Interviewer: How does a nanobody hold a patch that is greasy in the middle and charged at its rim? The target is flavodoxin from Streptomyces, perhaps only one domain of it. Its site offers tryptophans, leucines and valines, with acidic residues close by, so a binder must bury oily side chains without stranding polar ones. Both chains are numbered sequentially.

Target sequence: MTGKTGKVLVTYGTTNGSTAQIAEAIAEVLRKDGLTVEALPARSVTSVSPYDAVVVGGGLYAGRWHKDARRFVRRHHRGLAERPLWLFSSGPLDASAAERDIPPVPGVRKAMTELDANEHVTFGGCLEEVRRDGWPG

Starting nanobody: EVQLVESGGGLVQAGGSLGLSCSASGLTVAFSDNGWYRQAPGKQREFVARIGFLGSKKYADTVKGRFTISRDNAKNTVYLQMNSLKPEDTAVYYCSSRGLRNEDYWGQGTLVTVSS

This is the structural model for those sequences.
């Protein structure tokens, strides 16, 4: 047990809710390990300044991150560049997404480079993929 | 105080296997990017393997297919399984961790010697 607990934002852009379910699963894993975590729709987040670290996710629609995730990154660009950042994508991908590291789509790759994001992971919509140990690389 | 302690090093013959462990205290490995680096005598420290916060894994080309990084969150420990060892794998192996605030920590290292 540490004497300090980090505050993490897990935020997401989604049309149909599957990305939100993945975001909530990530948040639960982090909460079980003692972090204070808010899982919020990206359009509802007004500032990233209260958070020590940020996870941003978006559903993939026609090969692009959901617009709310793209707009969130644009809107909060400076604040995100000042914090540890992780990105994820989700969508109705084939089963191979669960078994290997699928690279980010071009727009997300650009955001990773510009913001110096630590990691990007593509989920195929299976909540077991949020399990940390044994995650396919 | 954050502490990373490597163990499992030793002398092994070429073709053999060895498992390294990195026990962390003051830091939760589940919320960290964790890695292994190595330094052979007279050489610069080089990347070996890394397991990310969300679980993605990356390996140096020289060890890919032979080494496997993993972690056990319940034990707060990161592992490096090394198979098909070669004399050029001889080095001091260092555990590294990067926390949620991008702070970097290093262990003191464990020596692996691979004899031909």
């Amino acid at each position: 047990m540490t004497g300090k607990t980090g505050k993490v934002l897990v935020t997401y852009g989604t049309t149909n809710g599957s990305t939100a379910q993945i975001a909530e699963a990530i948040a639960e894993v982090l909460r079980k390990d003692g972090l204070t975590v808010e899982a919020l729709p990206a359009r509802s987040v007004t500032s990233v300044s209260p958070y020590d670290a940020v996870v941003v996710g978006g559903g993939l629609y026609a090969g692009r991150w959901h617009k709310d995730a793209r707009r969130f990154v644009r809107r909060h660009h400076r604040g995100l560049a000042e914090r540890p950042l992780w990105l994820f994508s989700s969508g109705p991908l084939d089963a191979s997404a669960a078994e290997r590291d699928i690279p980010p789509v071009p727009g997300v790759r650009k955001a990773m480079t510009e913001l110096d994001a630590n990691e990007h992971v593509t989920f195929g919509g299976c909540l077991e993929e949020v399990r940390r140990d044994g995650w396919p690389g | 105080e954050v502490q990373l302690v490597e163990s499992g090093g030793g002398l092994v013959q070429a073709g053999g296997s060895l498992g390294l462990s990195c026990s962390a205290s003051g830091l939760t490995v589940a919320f960290s990017d964790n890695g292994w680096y190595r330094q052979a005598p007279g050489k610069q420290r080089e990347f070996v393997a890394r397991i990310g916060f969300l679980g993605s894994k990356k390996y140096a080309d020289t060890v890919k297919g032979r080494f496997t990084i993993s972690r056990d969150n319940a034990k707060n420990t990161v592992y490096l399984q090394m198979n098909s060892l070669k004399p050029e794998d001889t080095a001091v192996y260092y555990c590294s961790s990067r926390g949620l605030r991008n702070e970097d920590y290093w262990g003191q290292g464990t020596l692996v010697t691979v004899s031909s």

Where does the starting design touch the target?

Designer: Everything I describe, structures and outcomes alike, is computed; nothing is measured. In the model, CDR2 does most of the work. The binder's Phe53 and Leu54 pack on the target's Trp86, while Gly55 and Ser56 hydrogen-bond to the target's Glu119. In CDR1, Phe31 packs on the target's Leu35, and Asp33 sits near Glu119, like charge facing like. In CDR3, Leu100 packs on Leu35 and Trp86, and Asn102 hydrogen-bonds to Asn118.

Interviewer: Take a mutant with two changes, p.Ser56Arg in CDR2 and p.Asn102Glu in CDR3. Does the modelled complex tighten or loosen?

Designer: It loosens, by prediction, so the starting design stays the incumbent. Ser56 hydrogen-bonds to the target's Glu119 through both backbone and side chain, and Asn102 bonds to Asn118. The mutant's modelled placement is too uncertain to say what replaces those contacts, or which change matters more.

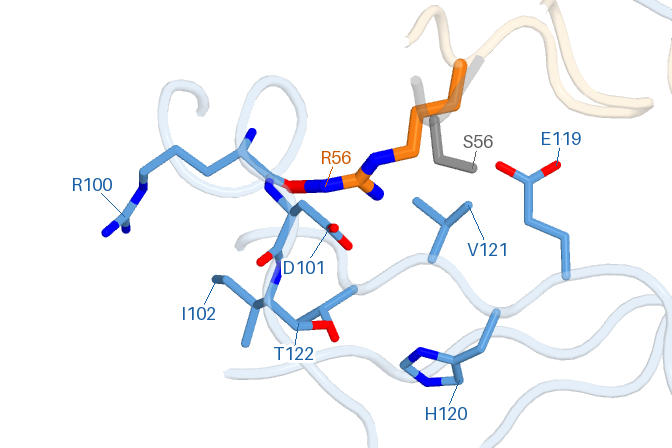
p.Ser56Arg, with the old side chain gray, the new one orange and target residues including Glu119 and Asp101 blue. In every panel, a dashed line is a polar contact in that particular model; the discussion ignores those that don't recur across predictions.

Interviewer: Next, p.Phe31Leu in CDR1 with p.Gly55Asn in CDR2. How does that compare with the incumbent?

Designer: It probably underperforms the incumbent, which stays. Phe31 packs on the target's Leu35, and Gly55 gives a backbone hydrogen bond to Glu119. Leucine is smaller than phenylalanine and may cover less of the greasy surface, but the new contacts can't be read reliably and the two changes aren't separated.

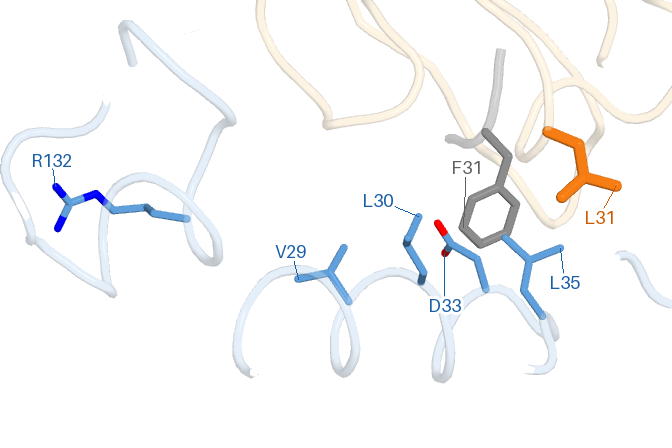
p.Phe31Leu beside the target's Val29, Leu30, Asp33 and Leu35.

Interviewer: Now three changes: p.Ala30Leu in CDR1, p.Gly55Thr in CDR2 and p.Leu100Thr in CDR3. Is predicted binding better or worse?

Designer: Worse, most likely, and the incumbent is kept. Ala30 and Gly55 make backbone hydrogen bonds to the target's Arg132 and Glu119, while Leu100 packs on Leu35 and Trp86. Threonine is more polar than leucine, so it may suit that oily spot less. That is only an inference, since the mutant's pose is unclear and three changes share the result.

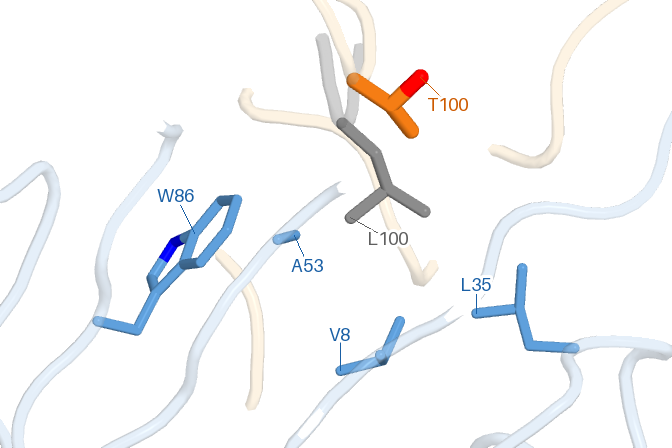
p.Leu100Thr, laid onto the earlier design's pose, near the target's Leu35 and Trp86.

Interviewer: Another triple: p.Asp33Glu in CDR1, with p.Leu100Ile and p.Arg101Phe in CDR3. Tighter or looser?

Designer: The model has it tighter, and all three changes carry forward in the new incumbent. Arg101 hardly meets the target, whereas Phe101 packs on a broad surface including Val8, Leu35 and Ala53. Ile100 reaches Val8, Leu30 and Trp86, and Glu33 loses its steady closeness to Glu119. The pose also shifts, letting Phe53 and Leu54 pack on the target's Trp135. More buried greasy surface plausibly helps, but no single change can claim the gain.

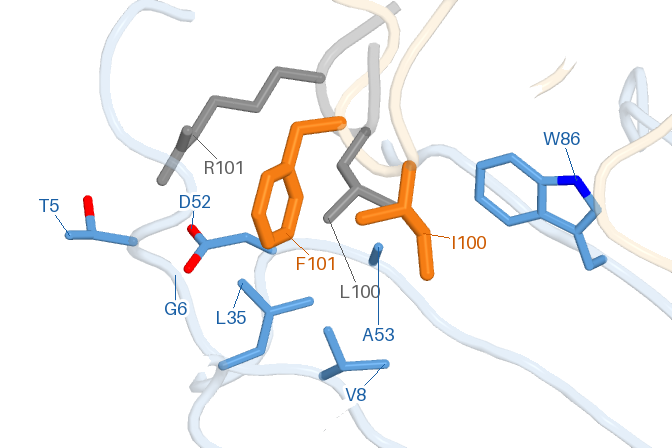
p.Arg101Phe and p.Leu100Ile among the target's Val8, Leu35, Ala53 and Trp86.

Interviewer: Consider a single change in CDR2, p.Lys57Ile. How does it fare against the incumbent?

Designer: It probably outperforms it, so Ile57 joins the new incumbent. The contacts don't explain why: Lys57 has no steady partner on the target at this stage, and Ile57 only grazes Asp101.

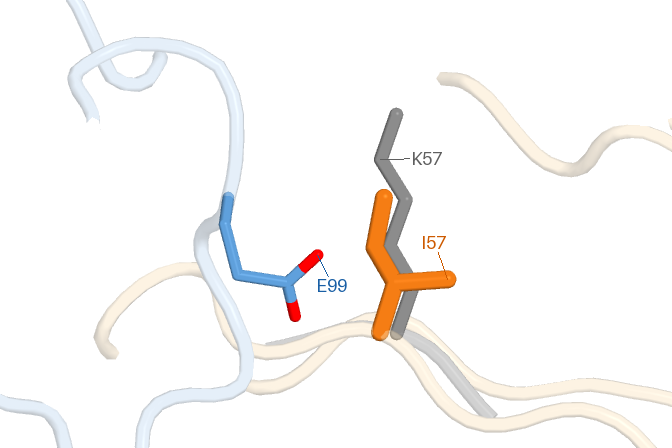
p.Lys57Ile near the target's Glu99.

Interviewer: Next is p.Phe101Tyr in CDR3. Better or worse binding, by prediction?

Designer: Worse, most likely, so Phe101 stays. Tyr101 still packs on the target's Lys4, Gly6, Asp52 and Ala53 but loses Thr5, Val8 and Leu35. The binder's Glu103 also stops packing on Lys4. Tyrosine's added hydroxyl is polar, which may sit poorly where phenylalanine meets oily residues.

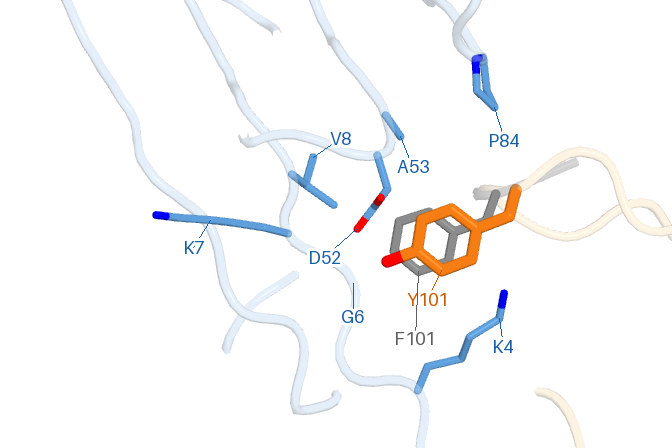
p.Phe101Tyr beside the target's Lys4, Gly6, Asp52 and Ala53.

Interviewer: What about p.Thr28Ser in CDR1? Does it tighten or loosen the complex?

Designer: Neither, as far as the model can tell, and the incumbent keeps Thr28. Thr28 hydrogen-bonds to the target's Asp33, which Ser28 only grazes. Meanwhile the binder's Gly26 gains a backbone hydrogen bond to Thr2, which may offset the loss.

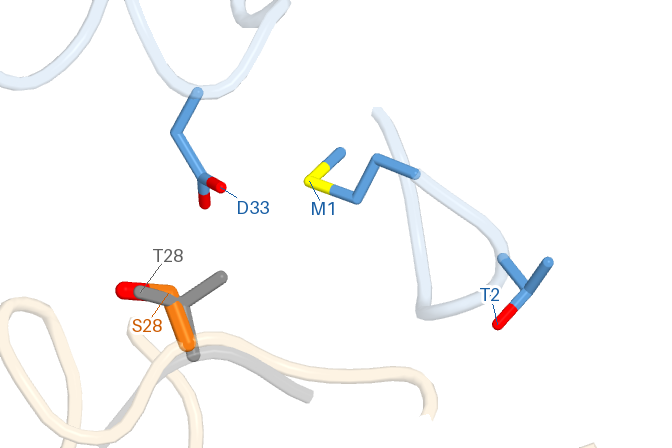
p.Thr28Ser near the target's Thr2 and Asp33.

Interviewer: Now p.Leu54Ile in CDR2 together with p.Asn102Gln in CDR3. How does this mutant compare?

Designer: It probably underperforms the incumbent by a wide margin, and neither change is kept. Ile54 still packs on the target's Trp86, Glu119 and Val121, but trades packing on Trp135 for a backbone hydrogen bond there. Gln102 loses both packing on Pro84 and the hydrogen bond to Asn118. The pose moves too, costing Ile100 its contact with Leu30. The damage can't be assigned to either change.

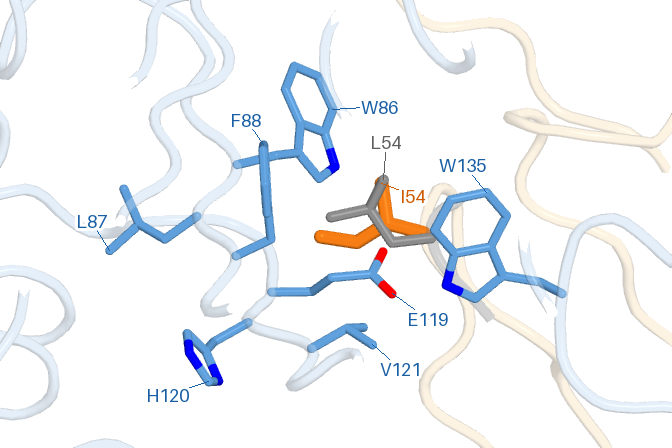
p.Leu54Ile against the target's Trp86, Glu119, Val121 and Trp135.

Interviewer: Then p.Phe31His in CDR1 with p.Phe101Leu in CDR3. Better or worse?

Designer: Better, most likely, and both changes enter the new incumbent. Phe31 packs on the target's Val29, Asp33 and Pro136; His31 gives up Pro136 but hydrogen-bonds to Asp33. Leu101 packs only on Asp52, far less than Phe101 does. A polar side chain beside an acidic one is a plausible benefit, though the pair isn't separated.

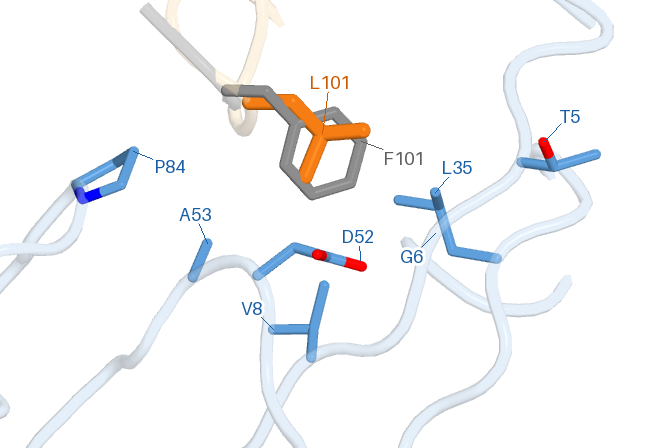
p.Phe101Leu among the target's Val8, Leu35, Asp52 and Ala53.

Interviewer: Two changes within CDR2: p.Phe53Met and p.Ser56Phe. Does the complex tighten or loosen?

Designer: It loosens greatly in the model, so the incumbent stands. Met53 keeps the target's Trp86 and Trp135 but loses Ile26 and Leu30. Phe56 packs on Asp101 and gives up every Ser56 contact with Glu119, and neighboring Gly55 loses its backbone hydrogen bond there. Swapping a small polar residue for a large greasy one beside acids looks unfavorable, but Met53 may share the blame.

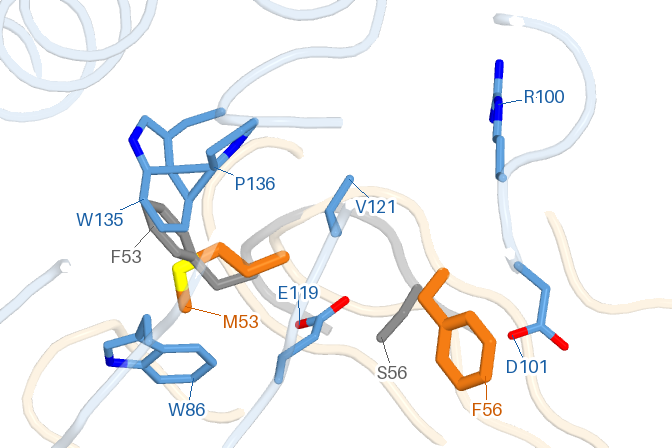
p.Phe53Met and p.Ser56Phe near the target's Trp86, Asp101, Glu119 and Trp135.

Interviewer: Three changes again: p.Leu27Ser and p.His31Tyr in CDR1, and p.Glu103Gln in CDR3. How do they do?

Designer: The mutant probably underperforms the incumbent, and none is kept. Tyr31 packs on the target's Val29 but loses Asp33. Gln103 no longer packs on Lys4, perhaps because it lacks glutamate's negative charge. Ser27 merely brushes Asp33. Which change costs most is open.

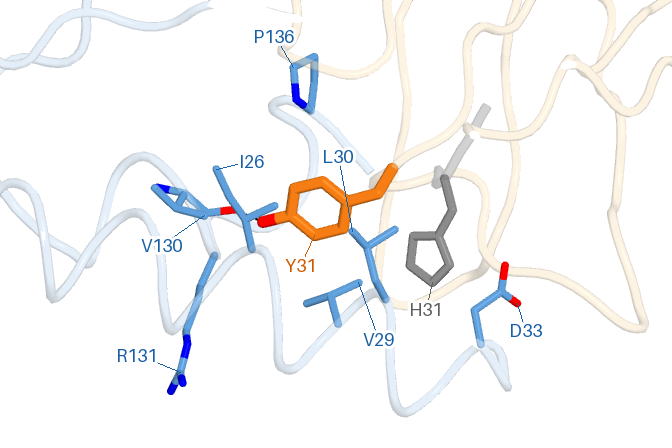
p.His31Tyr beside the target's Val29, Leu30, Asp33 and Pro136.

Interviewer: And p.Gly26Asp with p.Ala30Ser in CDR1, plus p.Gly55Ile in CDR2? Better or worse binding?

Designer: Worse, most likely, so the incumbent remains. Residues 26 and 30 have only passing contacts before and after. Ile55 packs on the target's Asp133 and Trp135, but the backbone hydrogen bonds from Gly55 to Arg100 and Glu119 vanish. The larger side chain may disturb them, though the three changes come as a set.

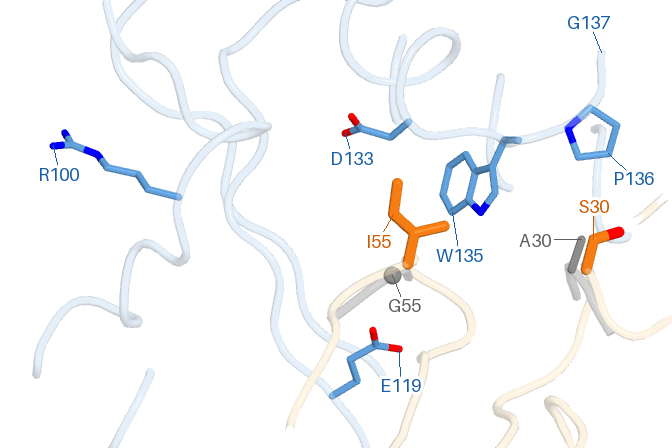
p.Gly55Ile and p.Ala30Ser near the target's Glu119, Asp133, Trp135 and Pro136.

Interviewer: Try p.Gly26Ala alone, in CDR1. Tighter or looser?

Designer: Neither; the modelled complex holds about equally well, and Gly26 is retained. Both residues just graze the target's Thr2. A methyl group this far out seems to matter little.

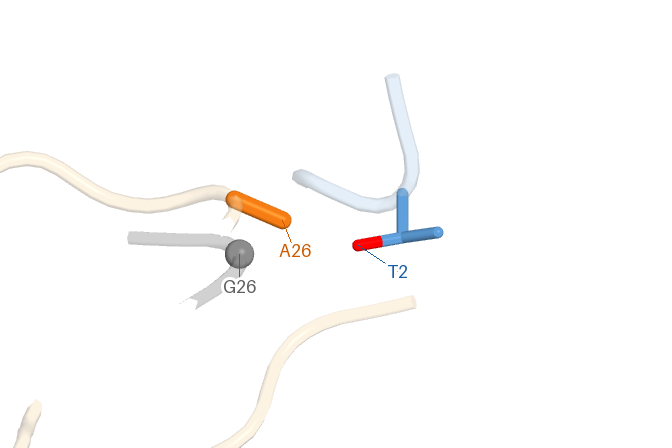
p.Gly26Ala beside the target's Thr2.

Interviewer: Position 31 by itself now, with p.His31Phe. How does it compare with the incumbent?

Designer: It probably underperforms, and His31 stays. Phe31 packs on the target's Val29, Lys32 and Asp33, so it gains a neighbor, but it can't replace the side chain's hydrogen bond to Asp33. That lost polar partner is the likely reason.

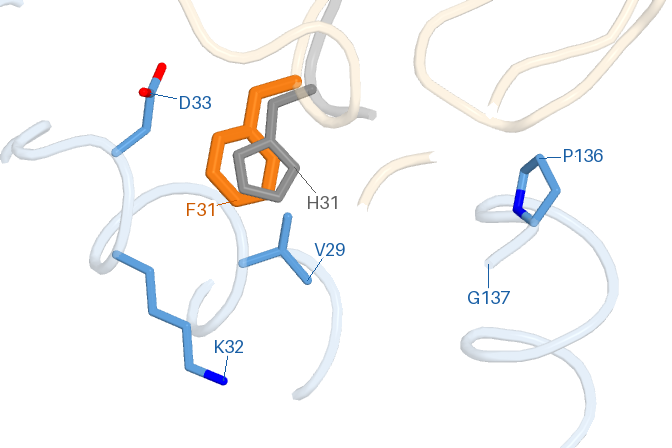
p.His31Phe among the target's Val29, Lys32 and Asp33.

Interviewer: In CDR2, p.Phe53Tyr alone. Better or worse?

Designer: Far worse, most likely, so Phe53 is kept. Tyr53 still packs on the target's Leu30, Trp86 and Trp135 and keeps its backbone hydrogen bonds to Glu119 and Trp135; only Ile26 drops out. The visible loss is small, so the cost may come from placing a polar hydroxyl in greasy surroundings.

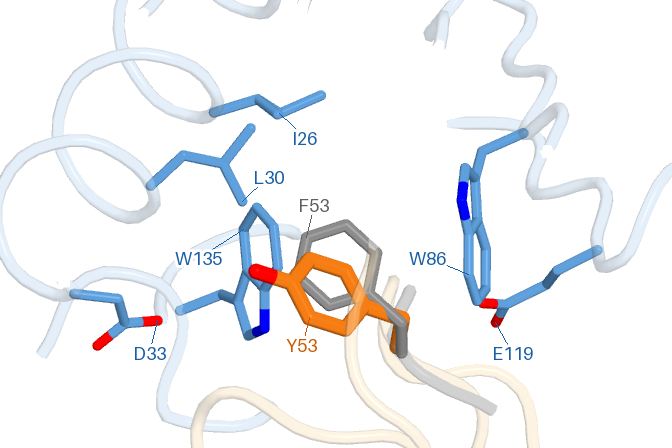
p.Phe53Tyr facing the target's Ile26, Leu30, Trp86 and Trp135.

Interviewer: Same position, p.Phe53Leu. Does that tighten or loosen things?

Designer: Neither, by prediction, and the incumbent keeps Phe53. Leu53 loses the target's Ile26 and Leu30 and the backbone hydrogen bond to Trp135, but still packs on Trp86 and Trp135. Elsewhere Ile100 gains Val8 and Leu101 gains Leu35, while Arg98 loses Asn118. Leucine remains nonpolar, which may be why it is tolerated.

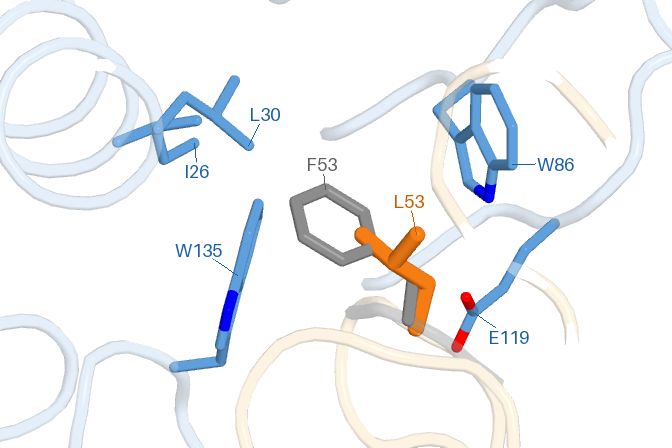
p.Phe53Leu facing the target's Ile26, Leu30, Trp86 and Trp135.

Interviewer: What does p.Gly52Ala do, also in CDR2?

Designer: It probably underperforms the incumbent, so Gly52 stays. The contacts don't explain this: Ala52 packs on the target's Glu119, which Gly52 only skims, and Leu101 even gains Leu35.

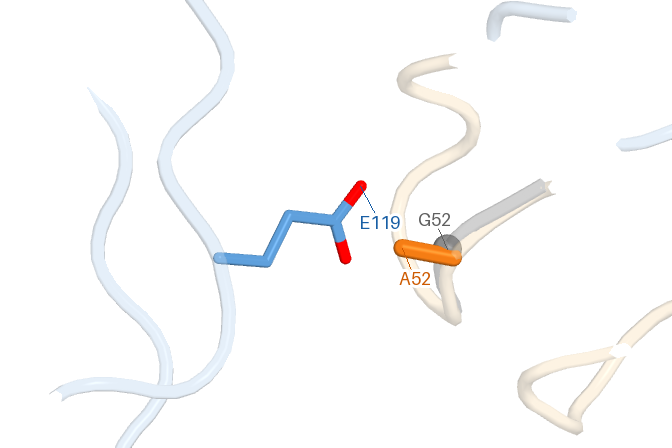
p.Gly52Ala beside the target's Glu119.

Interviewer: Back in CDR1, p.His31Thr. Is predicted binding better or worse?

Designer: Better, most likely, and Thr31 is carried forward. It keeps the hydrogen bond to the target's Asp33 and packing on Val29, and adds Leu30. Thr28 now hydrogen-bonds to Asp33 as well, and Ile100 packs on Leu35, though Arg98 loses Asn118. A small side chain with both a hydroxyl and a methyl plausibly suits this mixed spot.

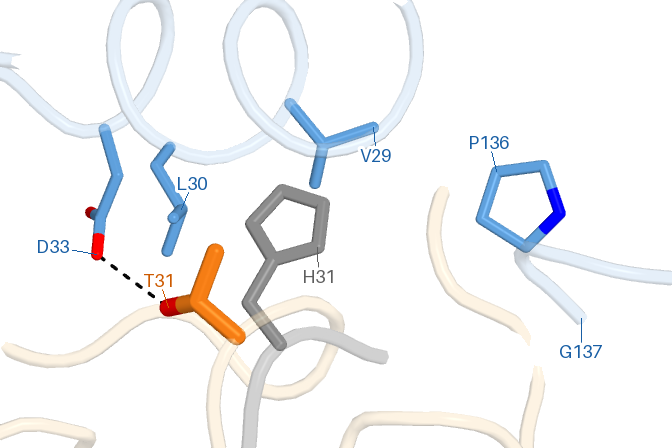
p.His31Thr near the target's Val29, Leu30, Asp33 and Pro136.

Interviewer: Which design is the overall best, then?

Designer: This last mutant. It differs from the start by Thr31, Glu33, Ile57, Ile100 and Leu101, and is predicted to bind far better than the start.

Final nanobody: EVQLVESGGGLVQAGGSLGLSCSASGLTVATSENGWYRQAPGKQREFVARIGFLGSIKYADTVKGRFTISRDNAKNTVYLQMNSLKPEDTAVYYCSSRGILNEDYWGQGTLVTVSS

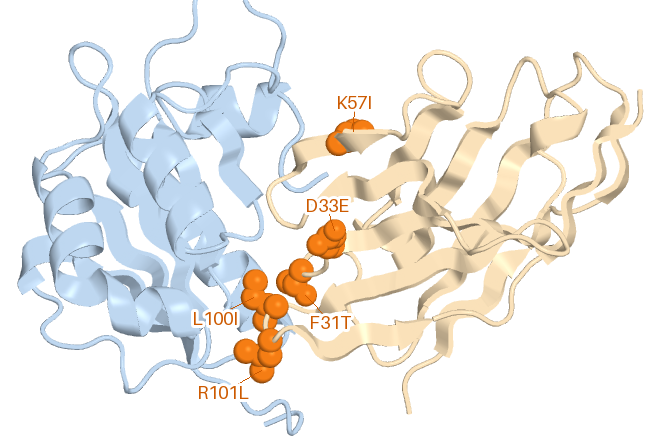
The whole final complex, with the target pale blue, the binder pale orange and the side chains that differ from the start shown as orange spheres.

Interviewer: What does this target want from a binder?

Designer: The predictions favor a greasy core with polar contacts at its edge. At binder position 53, phenylalanine or leucine serves against the target's Trp86; tyrosine alone is strongly disfavored. Leu54 and Ile100 add nonpolar packing, although no change there is tested alone. Position 101 favors a nonpolar side chain, with tyrosine worse than phenylalanine.

At position 31, the predictions favor a small polar residue that reaches Asp33: threonine beats histidine, and histidine beats phenylalanine. Ser56 and the backbone of Gly55 hold Glu119. Every replacement at either position does worse, but always alongside other changes, so keeping both is the cautious reading. Gly52 is best left alone, since even alanine is predicted to cost binding. Positions 26 and 28 tolerate a small change. Ile57 helps for reasons the contacts don't show.

What to avoid, then, is a hydroxyl added to the greasy core, or bulk that displaces the contacts with Glu119.